The target was a bacterial LlaJI family restriction endonuclease.

Target sequence: MSKYNLKEFLENKLKKYQSTFKNTSYDDTNNRYLCNDETTLNVYDFDKYIKENFDKSKLPSSPDAIYLENKRFYFVEFKYQKASYIESKEIKSKFEKGTNILKDMLKKFTPKDNIFIFCVVFENQRIGRYFDSRHIETNSIRFGLDELNKNLGGFYDNIITQDINFYKDNFKKLICK

Starting minibinder: LLKELFEKLYSLQRQYFIIQDAAVYVKNKIDDGDDTPENIAEYERLIAIEHSFEDQIEAVNDEIDEEMAREAAESGQ

The predicted pose of the binder on its target:
Amino acid sequence: MSKYNLKEFLENKLKKYQSTFKNTSYDDTNNRYLCNDETTLNVYDFDKYIKENFDKSKLPSSPDAIYLENKRFYFVEFKYQKASYIESKEIKSKFEKGTNILKDMLKKFTPKDNIFIFCVVFENQRIGRYFDSRHIETNSIRFGLDELNKNLGGFYDNIITQDINFYKDNFKKLICK
Amino acid sequence: LLKELFEKLYSLQRQYFIIQDAAVYVKNKIDDGDDTPENIAEYERLIAIEHSFEDQIEAVNDEIDEEMAREAAESGQ
């Protein structure tokens, strides 16, 4: 039985891909960064991991970044679009294929008290400077991921699909400054 | 006046999220292969409405800022 936490276990494969939320949020089409955080530690460039460890003619689609804590794992997908423009098929493919790769990476990891979180981080919605959730009922756009997670046996403990401002204001573990 | 402006803002924000949900629903149908001219036209219509709400929300935010400044000046009398 492994005596190491999830972060320590995965570091053997991920350490040389250490990066930042800023770098992993780079949109090369528009030459800009969705997230400006250069300070959060234990962020890994998963796209680079995939490109270096898989056949270039058959690269699986994958989330942009991994963020690790001791017993918590975050996949992070940056979308450089407002929610209404995002193609759900692309996110679903990254979710499925990224999860299969993660399960393979974890096949010898035995501890059971871990938290897995999948995050979609998209462009800020233009709702103005004054927002009060007491007056507005909203549904989070889920991109069909809840059904896919069920099909994976509920592998993820949480799926968060929100804009940049949500993460800045509400999600202390993944701060997009 | 501020009460009415905030009521207008909250109404616009509610409509914005309703339109956004509808646009995502139609977008998902198109992306799944149901890319008929009718669905494409509906998506484009919903996106145009979403942009209109964004512009209206910005305008009302500016009106609120102006009204708050005026009320602050009046209360300083």

All structures and binding outcomes were computed predictions, and none was tested by experiment.

The first variant combined the binder substitutions N28→D and D65→N. N28 had hydrogen-bonded to target S88, while D65 had formed a salt bridge with target R129 and a hydrogen bond with Y130. The calculation strongly disfavored the pair. No reliable bound arrangement emerged, leaving the cause unclear, and the starting design remained the running best.

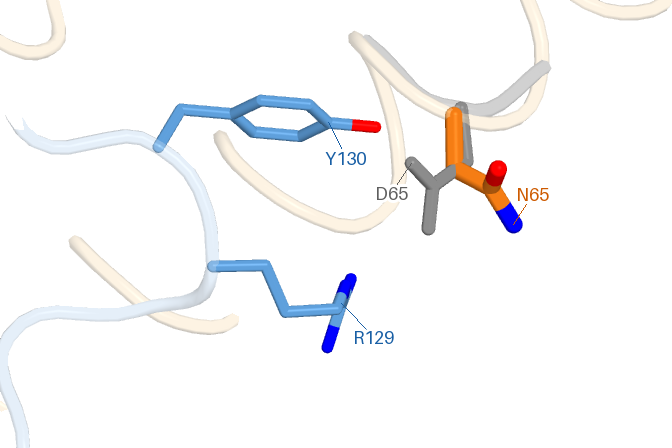
D65→N overlaid on the earlier pose near target R129 and Y130, with the old side chain gray, the new one orange and target residues blue. Each close-up shows one of several predicted models, with close polar atoms joined by dashes; the text follows the consensus of the predictions, so the two can differ.

R14→K and Y43→Q replaced residues that hydrogen-bonded to the target backbone at H135 and S84, respectively. This variant underperformed in silico. K14 only grazed H135 and Q43 made no lasting contact, suggesting that the shorter side chains could not reach those backbone groups.

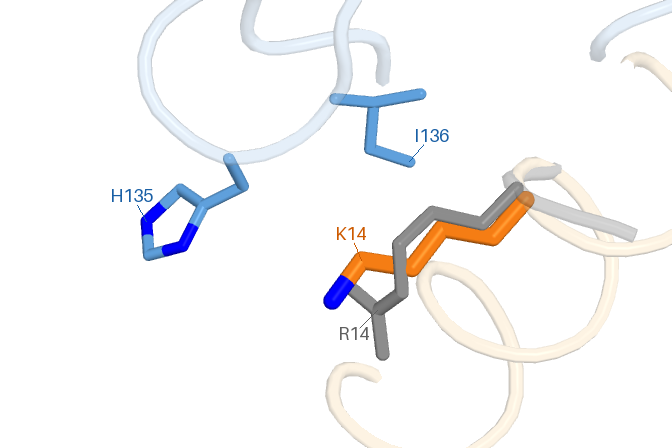
R14→K beside target H135 and I136.

Next came R14→M and Q20→E. R14 had contacted target H135 and I136, and Q20 had hydrogen-bonded to target Q125 and rested against I141. The variant was a better predicted binder and became the running best. M14 hardly reached H135, but E20 lay against target A83, and both E20 and binder D21 formed salt bridges with target R142. This charge pairing probably outweighed the lost contacts, although neither substitution was tested alone.

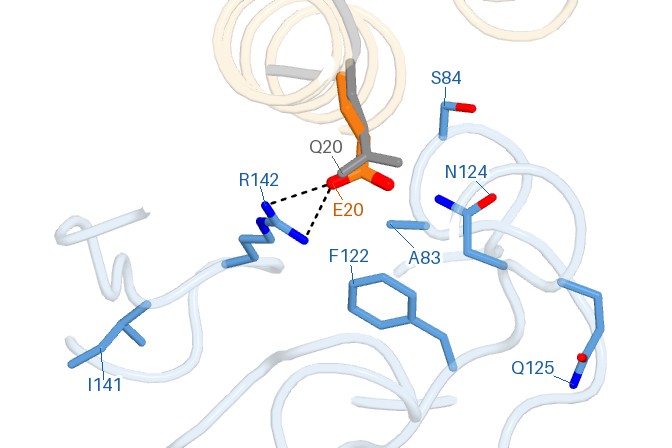
Q20→E among target A83, Q125, I141 and R142.

Y43→A removed the hydrogen bond to the target S84 backbone, and the accompanying E54→W replaced an acid bridging target K82 and R126. The result was a far poorer predicted binder. A43 had no stable contact, W54 lay against target K82, R126 and I127, and binder E50 lost its salt bridge to K82. Aromatic packing was apparently a poor replacement for charge pairing in this basic patch.

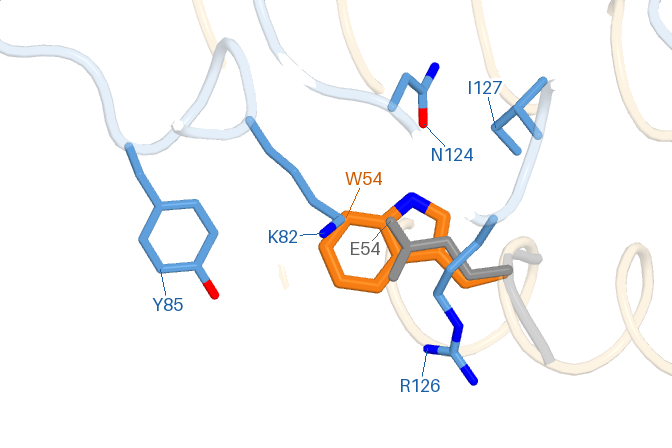
E54→W beside target K82, R126 and I127.

Q13→V and Y43→E altered residues hydrogen-bonded to the target backbone at I127 and S84. In silico, the variant underperformed by a wide margin. V13 touched target F131, whereas E43 found no steady partner. Neither new side chain could donate a hydrogen bond, and the added nonpolar contacts seemingly did not compensate.

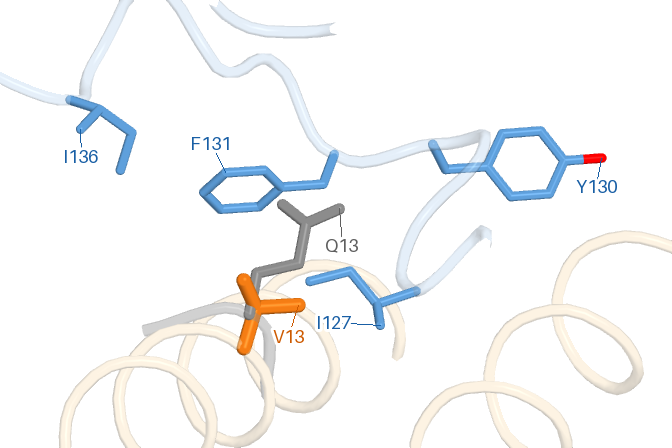
Q13→V near target I127, Y130 and F131.

N28→D was then paired with D31→I. In the running best, N28 rested on target F143, and D31 made backbone hydrogen bonds with target S88 and K89 despite lying near the like-charged E87. The variant was disfavored by the calculation. D28 hydrogen-bonded to S88 and I31 touched E87, but binder E20 and D21 both lost their salt bridges to target R142, which may have cost more than relieving the repulsion gained.

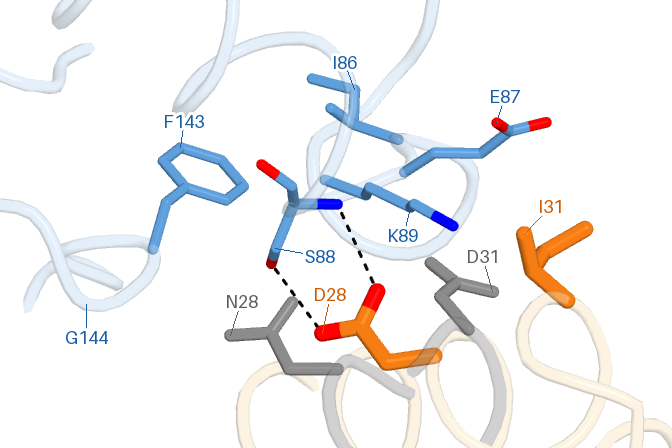
N28→D and D31→I near target E87, S88, K89 and F143.

D31→R and E50→R reversed two charges, one beside target E87 and the other engaged with target K82 and S84. Predicted binding was much poorer, and the complex could not be modelled with confidence. Although R31 might have complemented E87, R50 would have faced a lysine, a plausible source of repulsion.

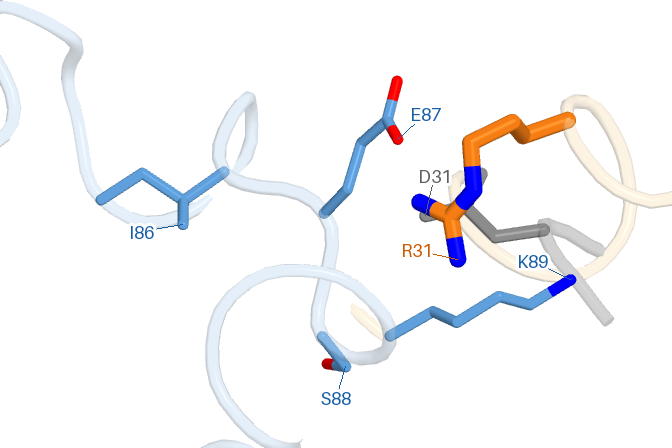
D31→R near target E87, S88 and K89.

In another variant, D31→H changed the partner of target S88 and K89, and D62→E lengthened an acid paired with target R129. It was strongly disfavored by the calculation. H31 leaned on target E87 without the former hydrogen bonds, and E62 scarcely met R129. Binder F17 also left target F131 and I136, suggesting a wider disturbance of the interface.

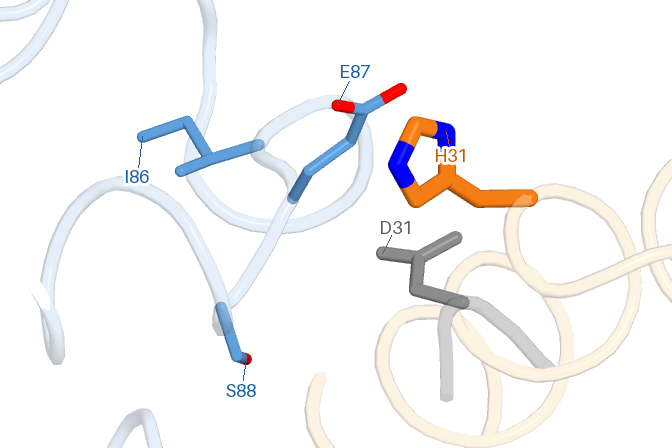
D31→H beside target I86, E87 and S88.

N28→D was also combined with M68→Y, at positions that had touched target F143 and, faintly, Y130. This variant underperformed the running best in silico. D28 hydrogen-bonded to target S88 and Y68 settled against Y130, but the salt bridges to target R142 disappeared. The same loss had accompanied N28→D with D31→I, hinting that D28 drew the first helix away from R142.

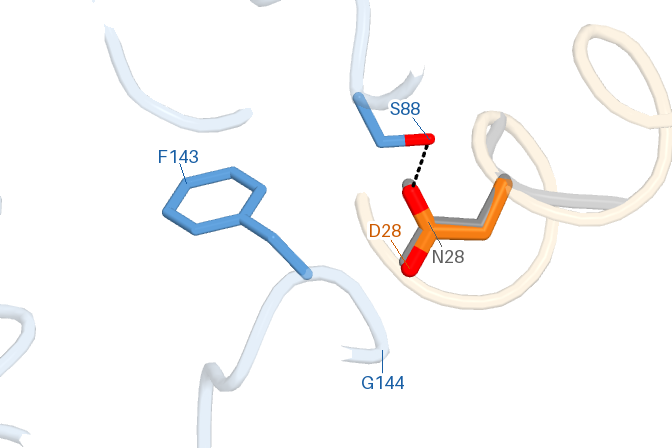
N28→D near target S88, F143 and G144.

H51→D and N61→E introduced two acids into the second helix. H51 had hydrogen-bonded to target K82 and Y85, and N61 had lain against target R129 and Y130. The calculation favored this variant, and both substitutions were carried forward. D51 formed a salt bridge with K82, while E61 formed one with R129 and hydrogen-bonded to the target backbone at G128 and R129. Better charge complementarity was the likely reason, though the two contributions could not be separated.

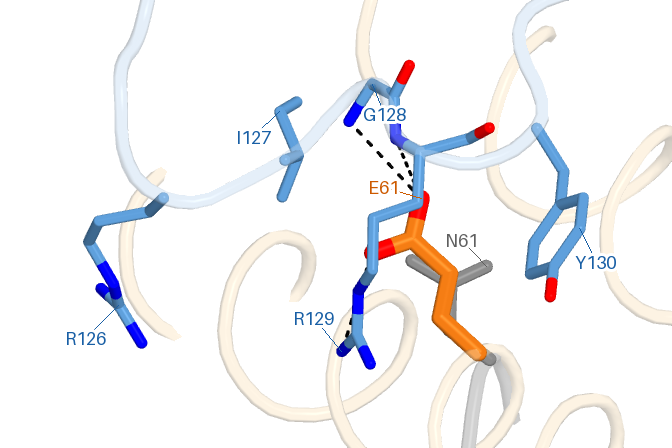
N61→E beside target G128, R129 and Y130.

On this new running best, E20→M removed a partner of target R142, and E61→D shortened the acid contacting target G128, R129 and Y130. A poorer predicted binder resulted. M20 still touched target A83 but could not form a salt bridge. D61 kept its bridge to R129 but lost the G128 hydrogen bond and the Y130 contact. Both charge at position 20 and reach at position 61 may have mattered.

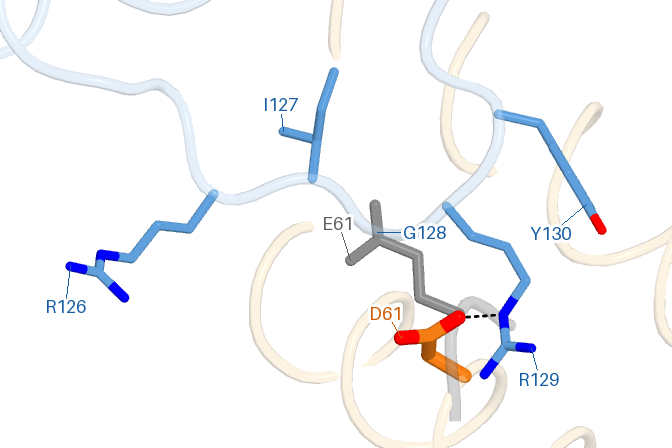
E61→D beside target G128, R129 and Y130.

K27→L and E50→D followed. K27 had rested on target Y85 and paired with E87, while E50 had paired with target K82 and hydrogen-bonded to S84. The variant greatly underperformed in silico. L27 retained only the Y85 contact and D50 only the K82 salt bridge, and binder E20 separated from target A83 and R142. The thinned polar network probably accounted for the decline.

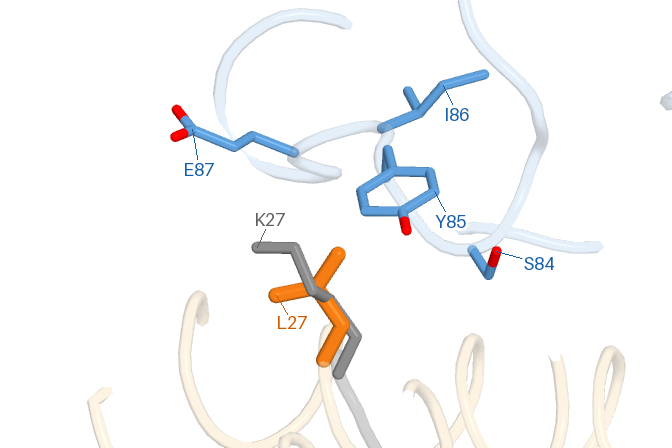
K27→L near target Y85 and E87.

D21→T and D51→N neutralized acids paired with target R142 and K82, respectively. Predicted binding was essentially unchanged, and the running best was retained. T21 brushed target S140 and I141, and N51 hydrogen-bonded to K82. The two salt bridges appeared dispensable, perhaps because other binder acids served the same target residues.

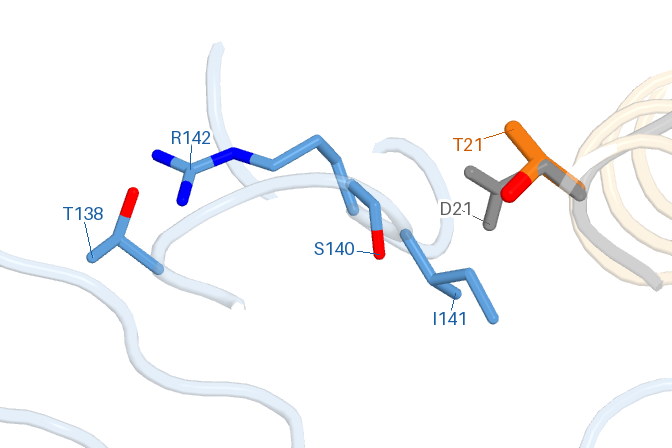
D21→T near target S140, I141 and R142.

V24→I enlarged a residue nestled among target A83, S84, R142 and F143, while E50→D shortened the partner of target K82 and S84. The calculation heavily disfavored the combination and gave no dependable pose. Crowding at position 24 was possible, but E50→D had already appeared in another much poorer variant and could also have been responsible.

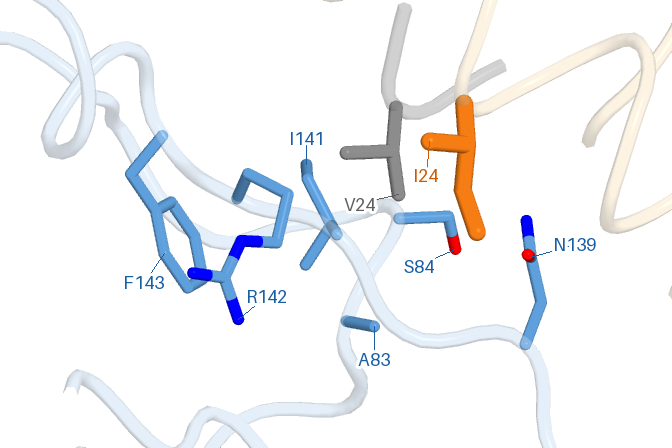
V24→I among target A83, S84, R142 and F143.

E58→G and E61→R replaced acids that formed salt bridges with target R126 and R129, respectively. This variant was a far poorer predicted binder, with no convincing placement on the target. Arginine would likely have been repelled by this basic loop, and glycine may also have loosened the helix.

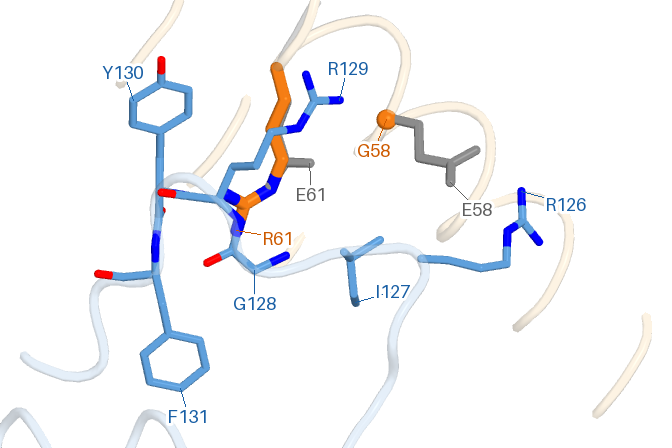
E58→G and E61→R overlaid on the earlier pose near target R126, G128 and R129.

Y10→L changed a residue lying against target H135, and V24→W changed the valine enclosed by target A83, S84, R142 and F143. Together they underperformed severely in silico. No trustworthy complex was available to explain this, although tryptophan may have been too bulky for the space that valine occupied.

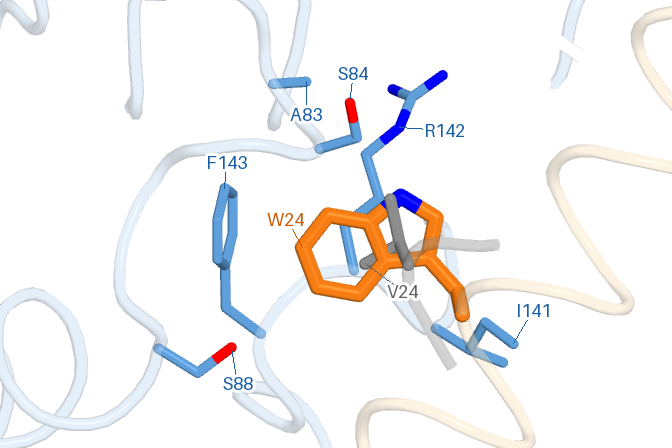
V24→W among target A83, S84, R142 and F143.

The best design overall carried R14→M, Q20→E, H51→D and N61→E, and was a far better predicted binder than the starting design, with a confidently modelled interface.

Final sequence: LLKELFEKLYSLQMQYFIIEDAAVYVKNKIDDGDDTPENIAEYERLIAIEDSFEDQIEAVEDEIDEEMAREAAESGQ

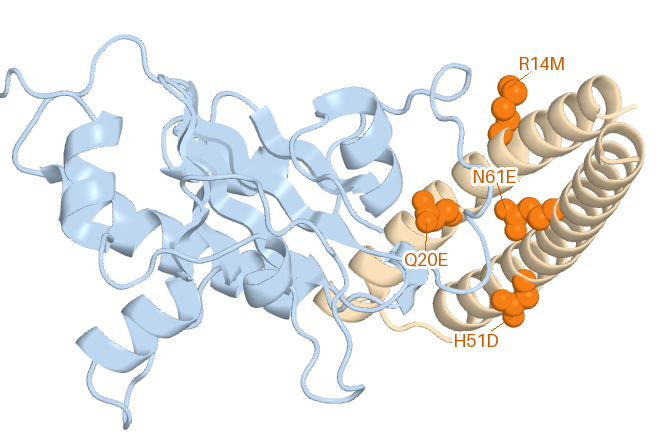
The final complex, with the target pale blue, the binder pale orange and the substituted side chains as orange spheres.

Overall, the predictions favored an acidic binder face matched to the target's basic residues: E50 and E54 at target K82; E54, D55 and E58 at target R126; E61, D62 and D65 at target R129; and E20 at target R142. Designs with glutamate at positions 50 and 61 fared better than those with aspartate, whereas positions 21 and 51 tolerated neutral polar residues. The favored design also kept nonpolar contacts, with binder F6, L9, I64 and M68 around target Y130, binder F17 on target F131 and I136, and a compact valine at position 24. Binder Q13, D31 and Y43 supplied hydrogen bonds to the target backbone, and K27 paired with target E87.

Because substitutions came in pairs, these positional preferences remained inferences. The calculations argued against positive charges facing target K82 or R129, larger residues at binder position 24, aspartate at position 28, and trading salt bridges or hydrogen bonds for nonpolar contact at positions 13, 20, 27, 31 and 54.